# Side-chain swaps in a minibinder against a DUF2795 domain-containing protein

The target, a DUF2795 domain-containing protein: MTASAIPGEPIDLQIADILREVHFPVNKDALVDIAREAGASNEVLSMLDGLPEQDYADVASVTRLIGGNYGPGLGA

The starting binder, 76 residues long: SPYLSKSELKLLKFNVNNYEKNKKKYRIGKGTLKFNIRLLKGTKKAAKATKDKKEKKTLKRYYKIFKIIVKKALAQ

Co-folded model of the target and the binder:
């Protein structure tokens, strides 16, 4: 079970903090490993692990995929 | 749903959508497998417990697809 730990701080901020420290280019397995070492929640790890298997050149290439796949929820 | 948080629901949708976009590029790793099995079980329980007809149908679809994803990861 995973939850956002801080009121008003979404997992997007956690991911942004992790990505700021990454030395690109990287693949998704490297992103997961970096996030795990940073102490990221299991939910964050699973989200990064759910990225397509490809090389990522920069922060924007990652966040674009995460944001684009956050479409409407079940009740949208 | 007491069986899936809003964050977990978004994560479930993210994984299902990425898998459907390109099955060859989508693969979850062994390091998140335990978490994703729990997510799958929570999805089944949420689908069973949900009264809203549209939500129930969507959760059943996510469960079916995410089960395929988890089974593929177990076979790695």
């Amino acid at each position: 079970m995973t939850a956002s730990a801080i009121p008003g701080e979404p997992i997007d901020l956690q991911i942004a903090d992790i990505l700021r420290e990454v030395h690109f280019p990287v693949n998704k397995d490297a992103l997961v490993d970096i996030a795990r070492e940073a102490g990221a929640s299991n939910e964050v790890l699973s989200m990064l692990d759910g990225l397509p298997e490809q090389d990522y050149a920069d922060v924007a290439s990652v966040t674009r995929l995460i944001g684009g796949n956050y479409g409407p929820g079940l009740g949208a | 749903s007491p069986y899936l948080s809003k964050s977990e629901l978004k994560l479930l949708k993210f994984n299902v959508n990425n898998y459907e976009k390109n099955k060859k590029k989508y693969r979850i790793g062994k390091g998140t497998l335990k978490f994703n099995i729990r997510l799958l079980k929570g999805t089944k329980k949420a689908a069973k417990a949900t009264k809203d007809k549209k939500e129930k149908k969507t959760l059943k679809r996510y469960y079916k697809i995410f089960k395929i994803i988890v089974k593929k990861a177990l076979a790695q």

The site centres on a target helix that presents N42, E43, S46, M47, D49 and G50, with E53 and Y70 in nearby loops. The binder meets it with two helices and the loop between them.

All structures and effects on binding here are computational predictions, not measurements. Each step alters the parent, meaning the best design so far, and is compared with it.

## Step 1: F35L

Problem: Binder F35, in helix 2, rests against target N42, E43 and S46. Is the F35L variant a stronger binder?

Solution: No, it is predicted to be much weaker, and no reliable complex emerges. Leucine probably cannot cover the surface that the flat ring spans. F35 stays.

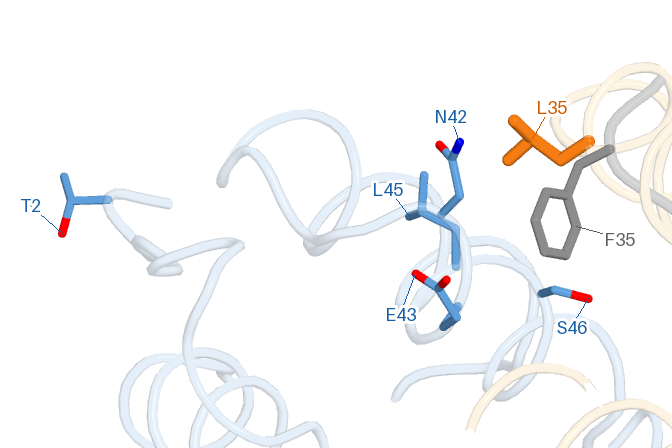
F35L near target N42, E43 and S46, with the old side chain gray, the new one orange and target residues blue. Each close-up shows one of several predicted models, with close polar atoms joined by dashes; the text goes by what most predictions agree on, which may be fewer bonds.

## Step 2: E8Q

Problem: Binder E8, in helix 1, only grazes target E43. How does E8Q stack up against the parent?

Solution: Behind it in predicted binding. Q8 makes the same glancing contact, and removing an acid beside another acid might have seemed helpful, so the contacts do not explain the loss. E8 stays.

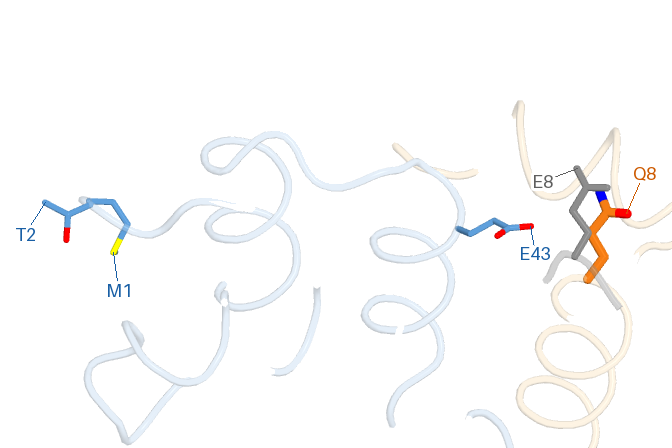
E8Q beside target E43.

## Step 3: K10R

Problem: Binder K10, in helix 1, lies against target Y70. Does K10R leave binding intact?

Solution: Yes, and predicted binding improves greatly. R10 trades Y70 for a salt bridge with target D12 and packing against M47, while binder K25 leaves target P52. Arginine's longer reach and broad charged tip likely make the bridge possible. This variant becomes the parent.

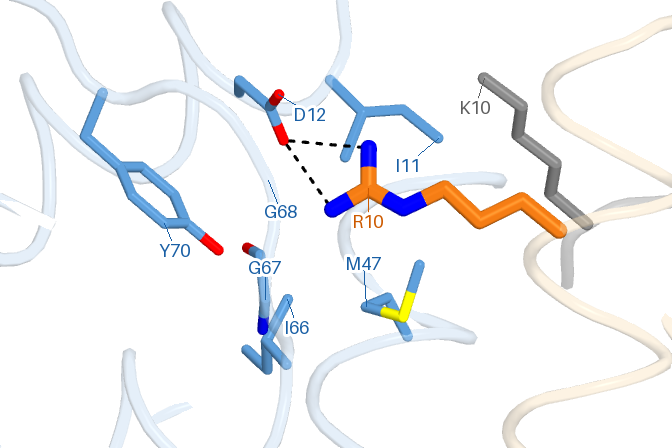
K10R among target D12, M47 and Y70.

## Step 4: E8L/R10F

Problem: Binder E8 sits near the like charge of target E43, and binder R10 engages target D12 and M47. Is E8L/R10F neutral for binding?

Solution: No, it is computed to be highly detrimental. L8 touches target E43, and F10 meets target M47 and Y70 without the salt bridge. That loss is a plausible cause, though neither swap is isolated. Both are dropped.

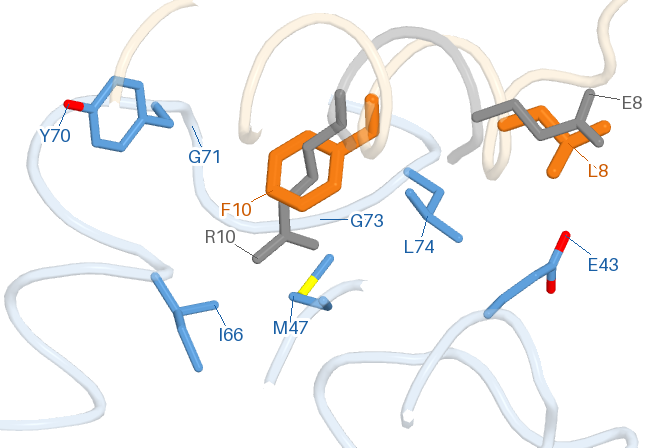
E8L/R10F with target E43, M47 and Y70.

## Step 5: K25F

Problem: K25, in the binder's loop, shares a backbone-to-backbone hydrogen bond with target E53. How does K25F compare with the parent?

Solution: It probably underperforms. F25 keeps that bond but gains no packing, and binder S7 loses a hydrogen bond to target E43. Removing a positive charge near an acidic surface may also matter. K25 stays.

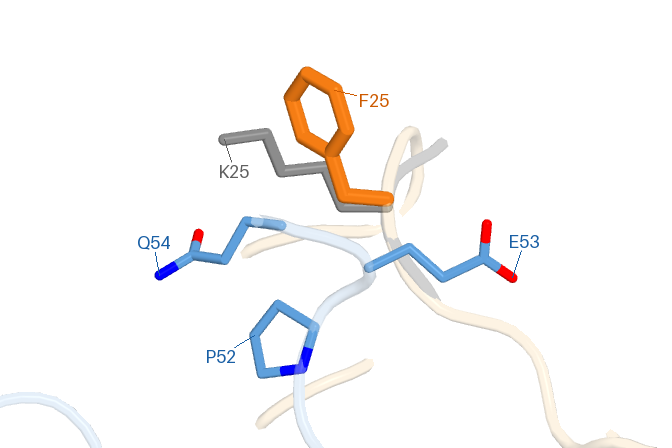
K25F alongside target P52, E53 and Q54.

## Step 6: E8R/R10Q

Problem: Binder E8 neighbours target E43, while binder R10 pairs with target D12. Is the E8R/R10Q variant a stronger binder?

Solution: No, it is expected to be far weaker, and its placement is uncertain. Glutamine cannot form the salt bridge, and any attraction between R8 and target E43 apparently fails to compensate. Either swap could be responsible, and neither is kept.

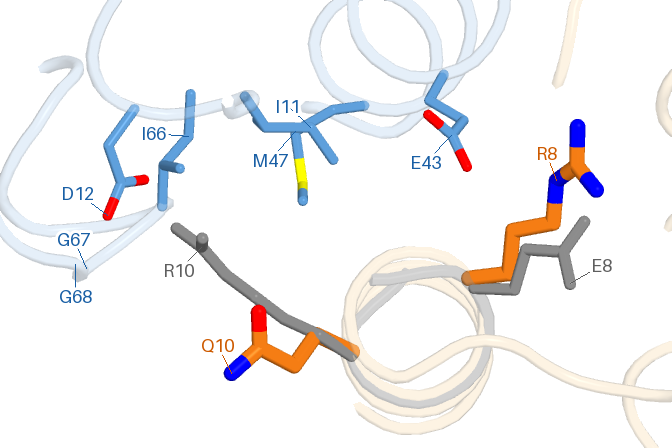
E8R/R10Q laid onto the parent's pose, near target D12, E43 and M47.

## Step 7: T32S

Problem: Binder T32, in helix 2, nestles against target L45, S46 and D49 and hydrogen-bonds to D49. How does T32S stack up against the parent?

Solution: Far behind in modelled binding, with no dependable bound arrangement. Serine retains the hydroxyl, which suggests that threonine's methyl group matters for packing or for aiming the bond. T32 stays.

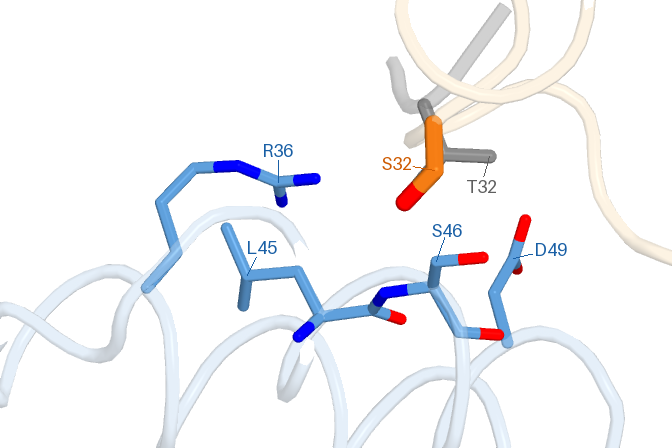
T32S facing target L45, S46 and D49.

## Step 8: F14V

Problem: Binder F14, in helix 1, covers target M47, G50, L51 and I66. Does F14V leave binding intact?

Solution: No, it severely impairs predicted binding. V14 reaches only M47 and I66, and new contacts from binder R10 and N18 do not rescue it. Valine seems too short for this nonpolar patch. F14 stays.

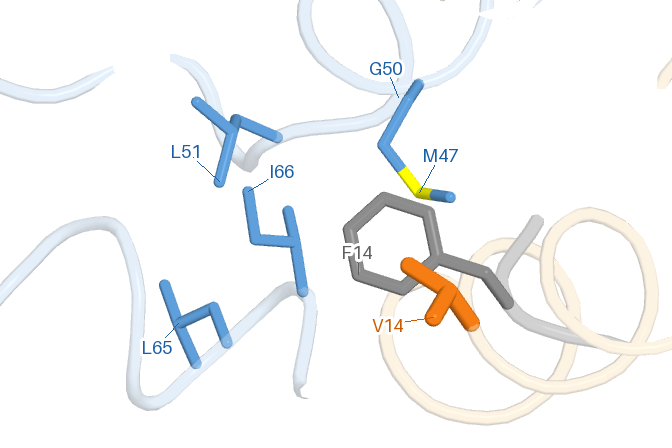
F14V over target M47, G50, L51 and I66.

## Step 9: F14Y

Problem: F14Y adds a hydroxyl to the binder ring over that same patch. Is the change neutral?

Solution: No, it is predicted to be detrimental. Y14 hydrogen-bonds to the target's M47 backbone and exchanges target L51 and I66 for N69 and Y70, while binder R10 loses its salt bridge. Accommodating the hydroxyl appears to rearrange the neighbourhood. The parent stands.

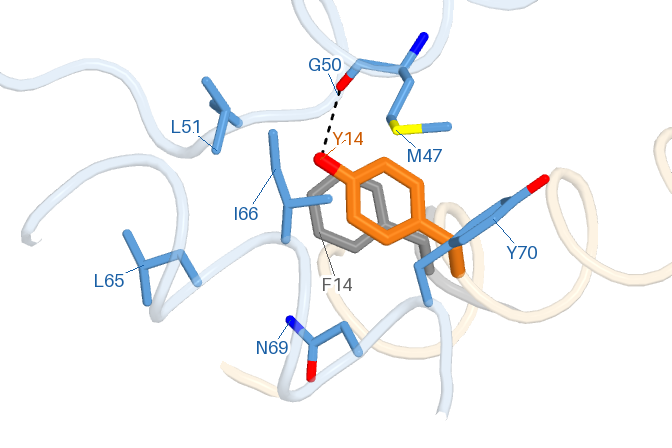
F14Y with target M47, G50, N69 and Y70.

## Step 10: S7N/G29L

Problem: Binder S7, in helix 1, touches target I11 and hydrogen-bonds to E43. In the binder's loop, the G29 backbone bonds to target D49. How does S7N/G29L compare with the parent?

Solution: It probably underperforms by a wide margin. N7 loses the E43 bond, while L29 keeps its backbone bond and adds packing against target D29, V32 and D49. The lost bond or the loss of glycine's backbone freedom could outweigh that packing. Both swaps are dropped.

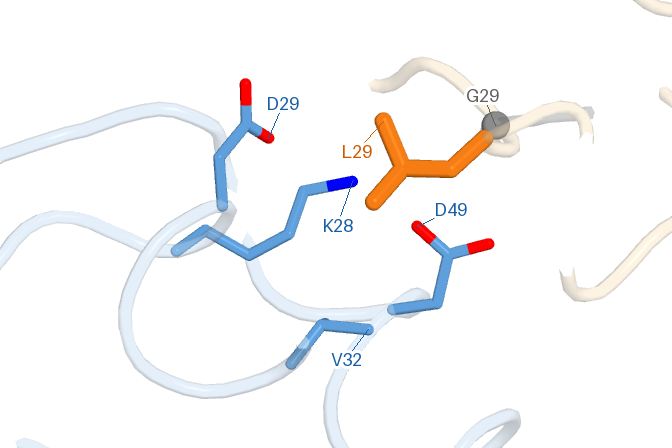
G29L near target D29, V32 and D49.

## Step 11: F14M/N15E

Problem: Binder F14 covers the patch around target M47, and its neighbour N15 brushes target S46 and G50. Is the F14M/N15E variant a stronger binder?

Solution: No, it is computed to be much weaker, without a trustworthy complex. Losing the ring and adding an acid near target D49 are both plausible costs that this step cannot separate. Neither swap is kept.

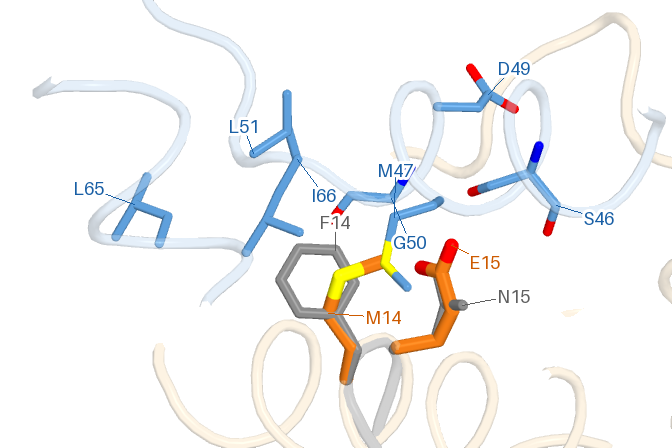
F14M/N15E overlaid on the parent's pose, by target S46, M47, D49 and G50.

## Step 12: L11K

Problem: Binder L11, in helix 1, sits against target S46 and M47. How does L11K stack up against the parent?

Solution: Far behind in expected binding, and it cannot be placed reliably. Lysine likely puts a charge where methionine needs a nonpolar partner. L11 stays.

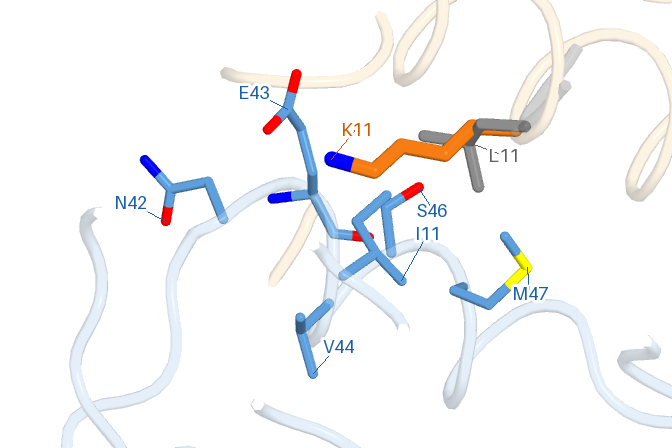
L11K laid onto the parent's pose, beside target S46 and M47.

## Step 13: L11Y/T32D

Problem: Binder L11 contacts target S46 and M47, and binder T32 bonds to target D49. Does L11Y/T32D leave binding intact?

Solution: No, predicted binding suffers badly, leaving no clear bound geometry. Tyrosine may crowd the interface, and aspartate may repel D49, but their shares are unknown. The parent stands.

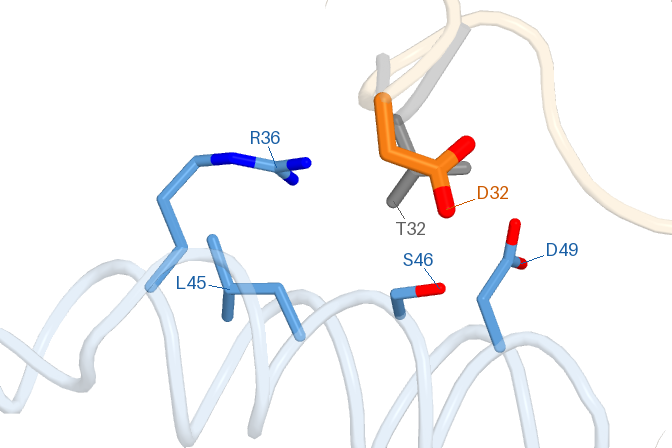
T32D overlaid on the parent's pose, near target L45, S46 and D49.

## Step 14: R27V

Problem: R27, in the binder's loop, forms salt bridges with target D29 and E53 and a backbone hydrogen bond to the like-charged K28. Is R27V neutral for binding?

Solution: No, it is modelled as very harmful, and the docking becomes uncertain. Losing the bridges presumably costs more than relieving repulsion from K28 gains. R27 stays.

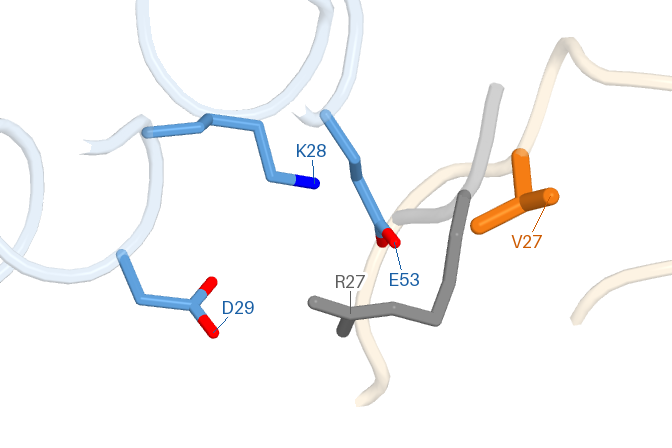
R27V among target K28, D29 and E53.

## Step 15: R10F/Y26F

Problem: Binder R10 engages target D12 and M47, and Y26 in the binder's loop leans on target G50. How does R10F/Y26F compare with the parent?

Solution: It probably underperforms. F26 still meets G50, while F10 contacts target M47, N69, Y70 and L74. As in step 4, ring packing seems a poor replacement for the salt bridge, though the second swap may contribute. Both are dropped.

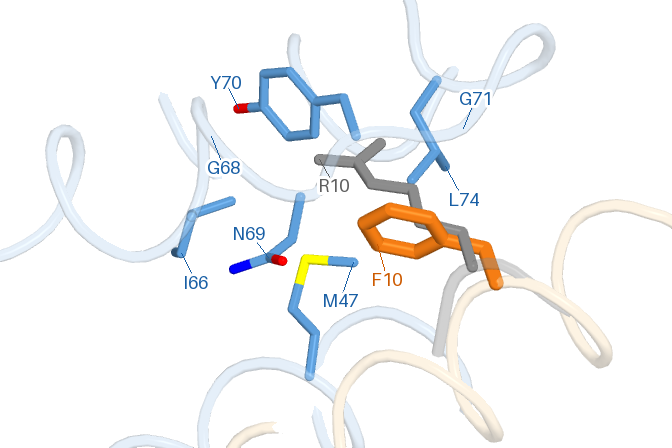
R10F with target M47, N69, Y70 and L74.

## Step 16: F35L

Problem: In the parent carrying K10R, binder F35 still lies across target N42, E43 and S46. Does F35L make a stronger binder here?

Solution: No, it is again predicted to be much weaker, with no convincing complex. The salt bridge from helix 1 apparently cannot make up for the missing ring on helix 2. F35 stays.

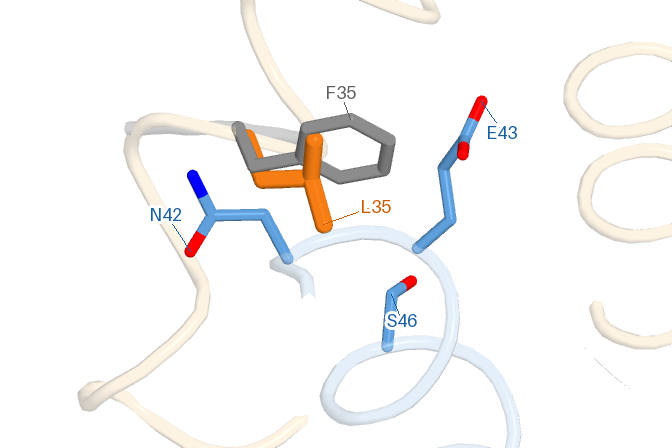
F35L laid onto the parent's pose, against target N42, E43 and S46.

## Step 17: I28A

Problem: I28, in the binder's loop, makes only faint contact with target K28 and D49. How does I28A stack up against the parent?

Solution: Far behind in computed binding, with its position on the target unresolved. The direct contacts hardly explain this, but isoleucine may brace the loop for binder R27 and G29. I28 stays.

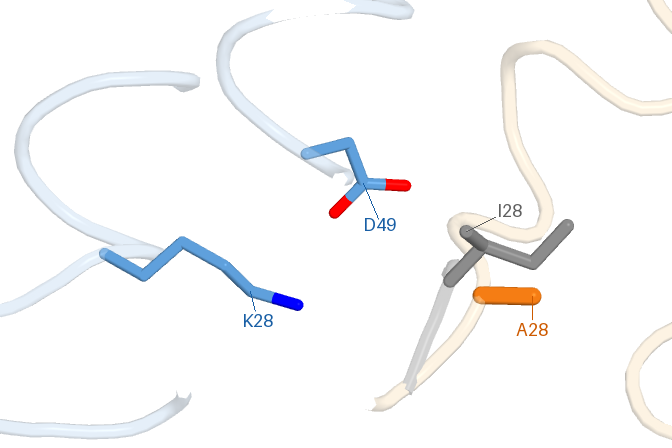
I28A near target K28 and D49.

## Step 18: F14L/N36Y

Problem: Binder F14 spans target M47, G50, L51 and I66, and binder N36, in helix 2, hydrogen-bonds to target S46. Does F14L/N36Y leave binding intact?

Solution: No, expected binding falls sharply, and no credible arrangement appears. Leucine may underfill the patch, tyrosine may be too bulky beside S46, or both. Neither swap is kept.

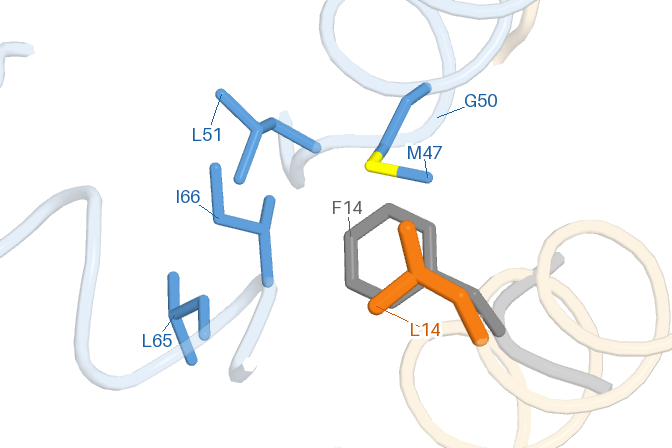
F14L over target M47, G50, L51 and I66.

## Step 19: N15H/K23R

Problem: Binder N15 skims target S46 and G50, while K23 in the binder's loop has no lasting target contact. Is N15H/K23R neutral for binding?

Solution: No, it is predicted to be beneficial. H15 hydrogen-bonds to both the backbone and side chain of target S46, and binder I28 settles against target D49. R23 still lacks a steady partner, so histidine is the likelier contributor, though no variant isolates it. Both swaps are carried forward.

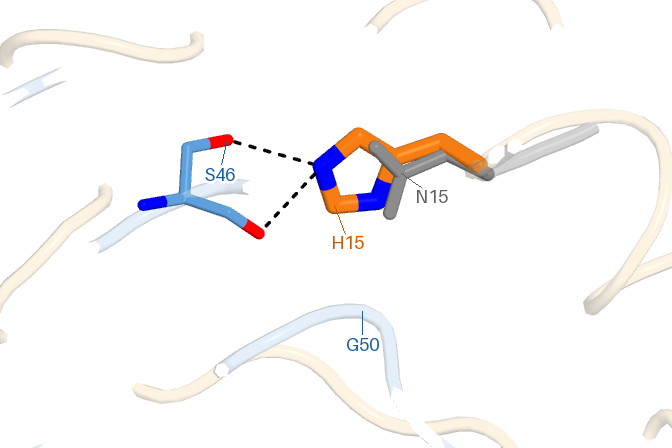
N15H beside target S46 and G50.

## What this target wants

The best design carries K10R/N15H/K23R and is predicted to bind far better than the start: SPYLSKSELRLLKFHVNNYEKNRKKYRIGKGTLKFNIRLLKGTKKAAKATKDKKEKKTLKRYYKIFKIIVKKALAQ

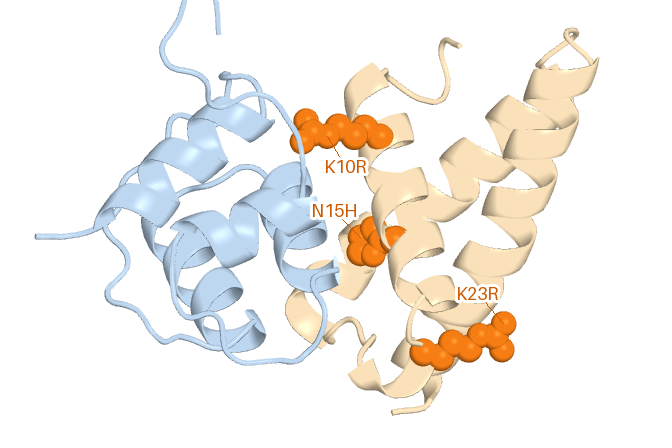
The final complex, with the target pale blue, the binder pale orange and the K10R/N15H/K23R side chains as orange spheres.

On binder helix 1, the predictions favor nonpolar packing around target M47, with leucine at 11 and phenylalanine at 14. Polar partners flank that pair: arginine at 10 reaches target D12, and histidine at 15, tested only alongside R23, bonds to target S46.

In the binder's loop, they favor arginine at 27 facing target E53 and isoleucine at 28, amid backbone bonds to target K28, D49 and E53. On helix 2, they favor threonine at 32 against target D49 and phenylalanine at 35 across target N42, E43 and S46, with binder N36 also bonding to S46.

The predictions argue against shrinking the side chains at binder positions 14, 28, 32 and 35, putting lysine at 11 or a hydroxyl at 14, and trading salt bridges for hydrophobic bulk. Even binder E8 and K25, whose side chains do little visible work, fare better left alone than with the replacements tried.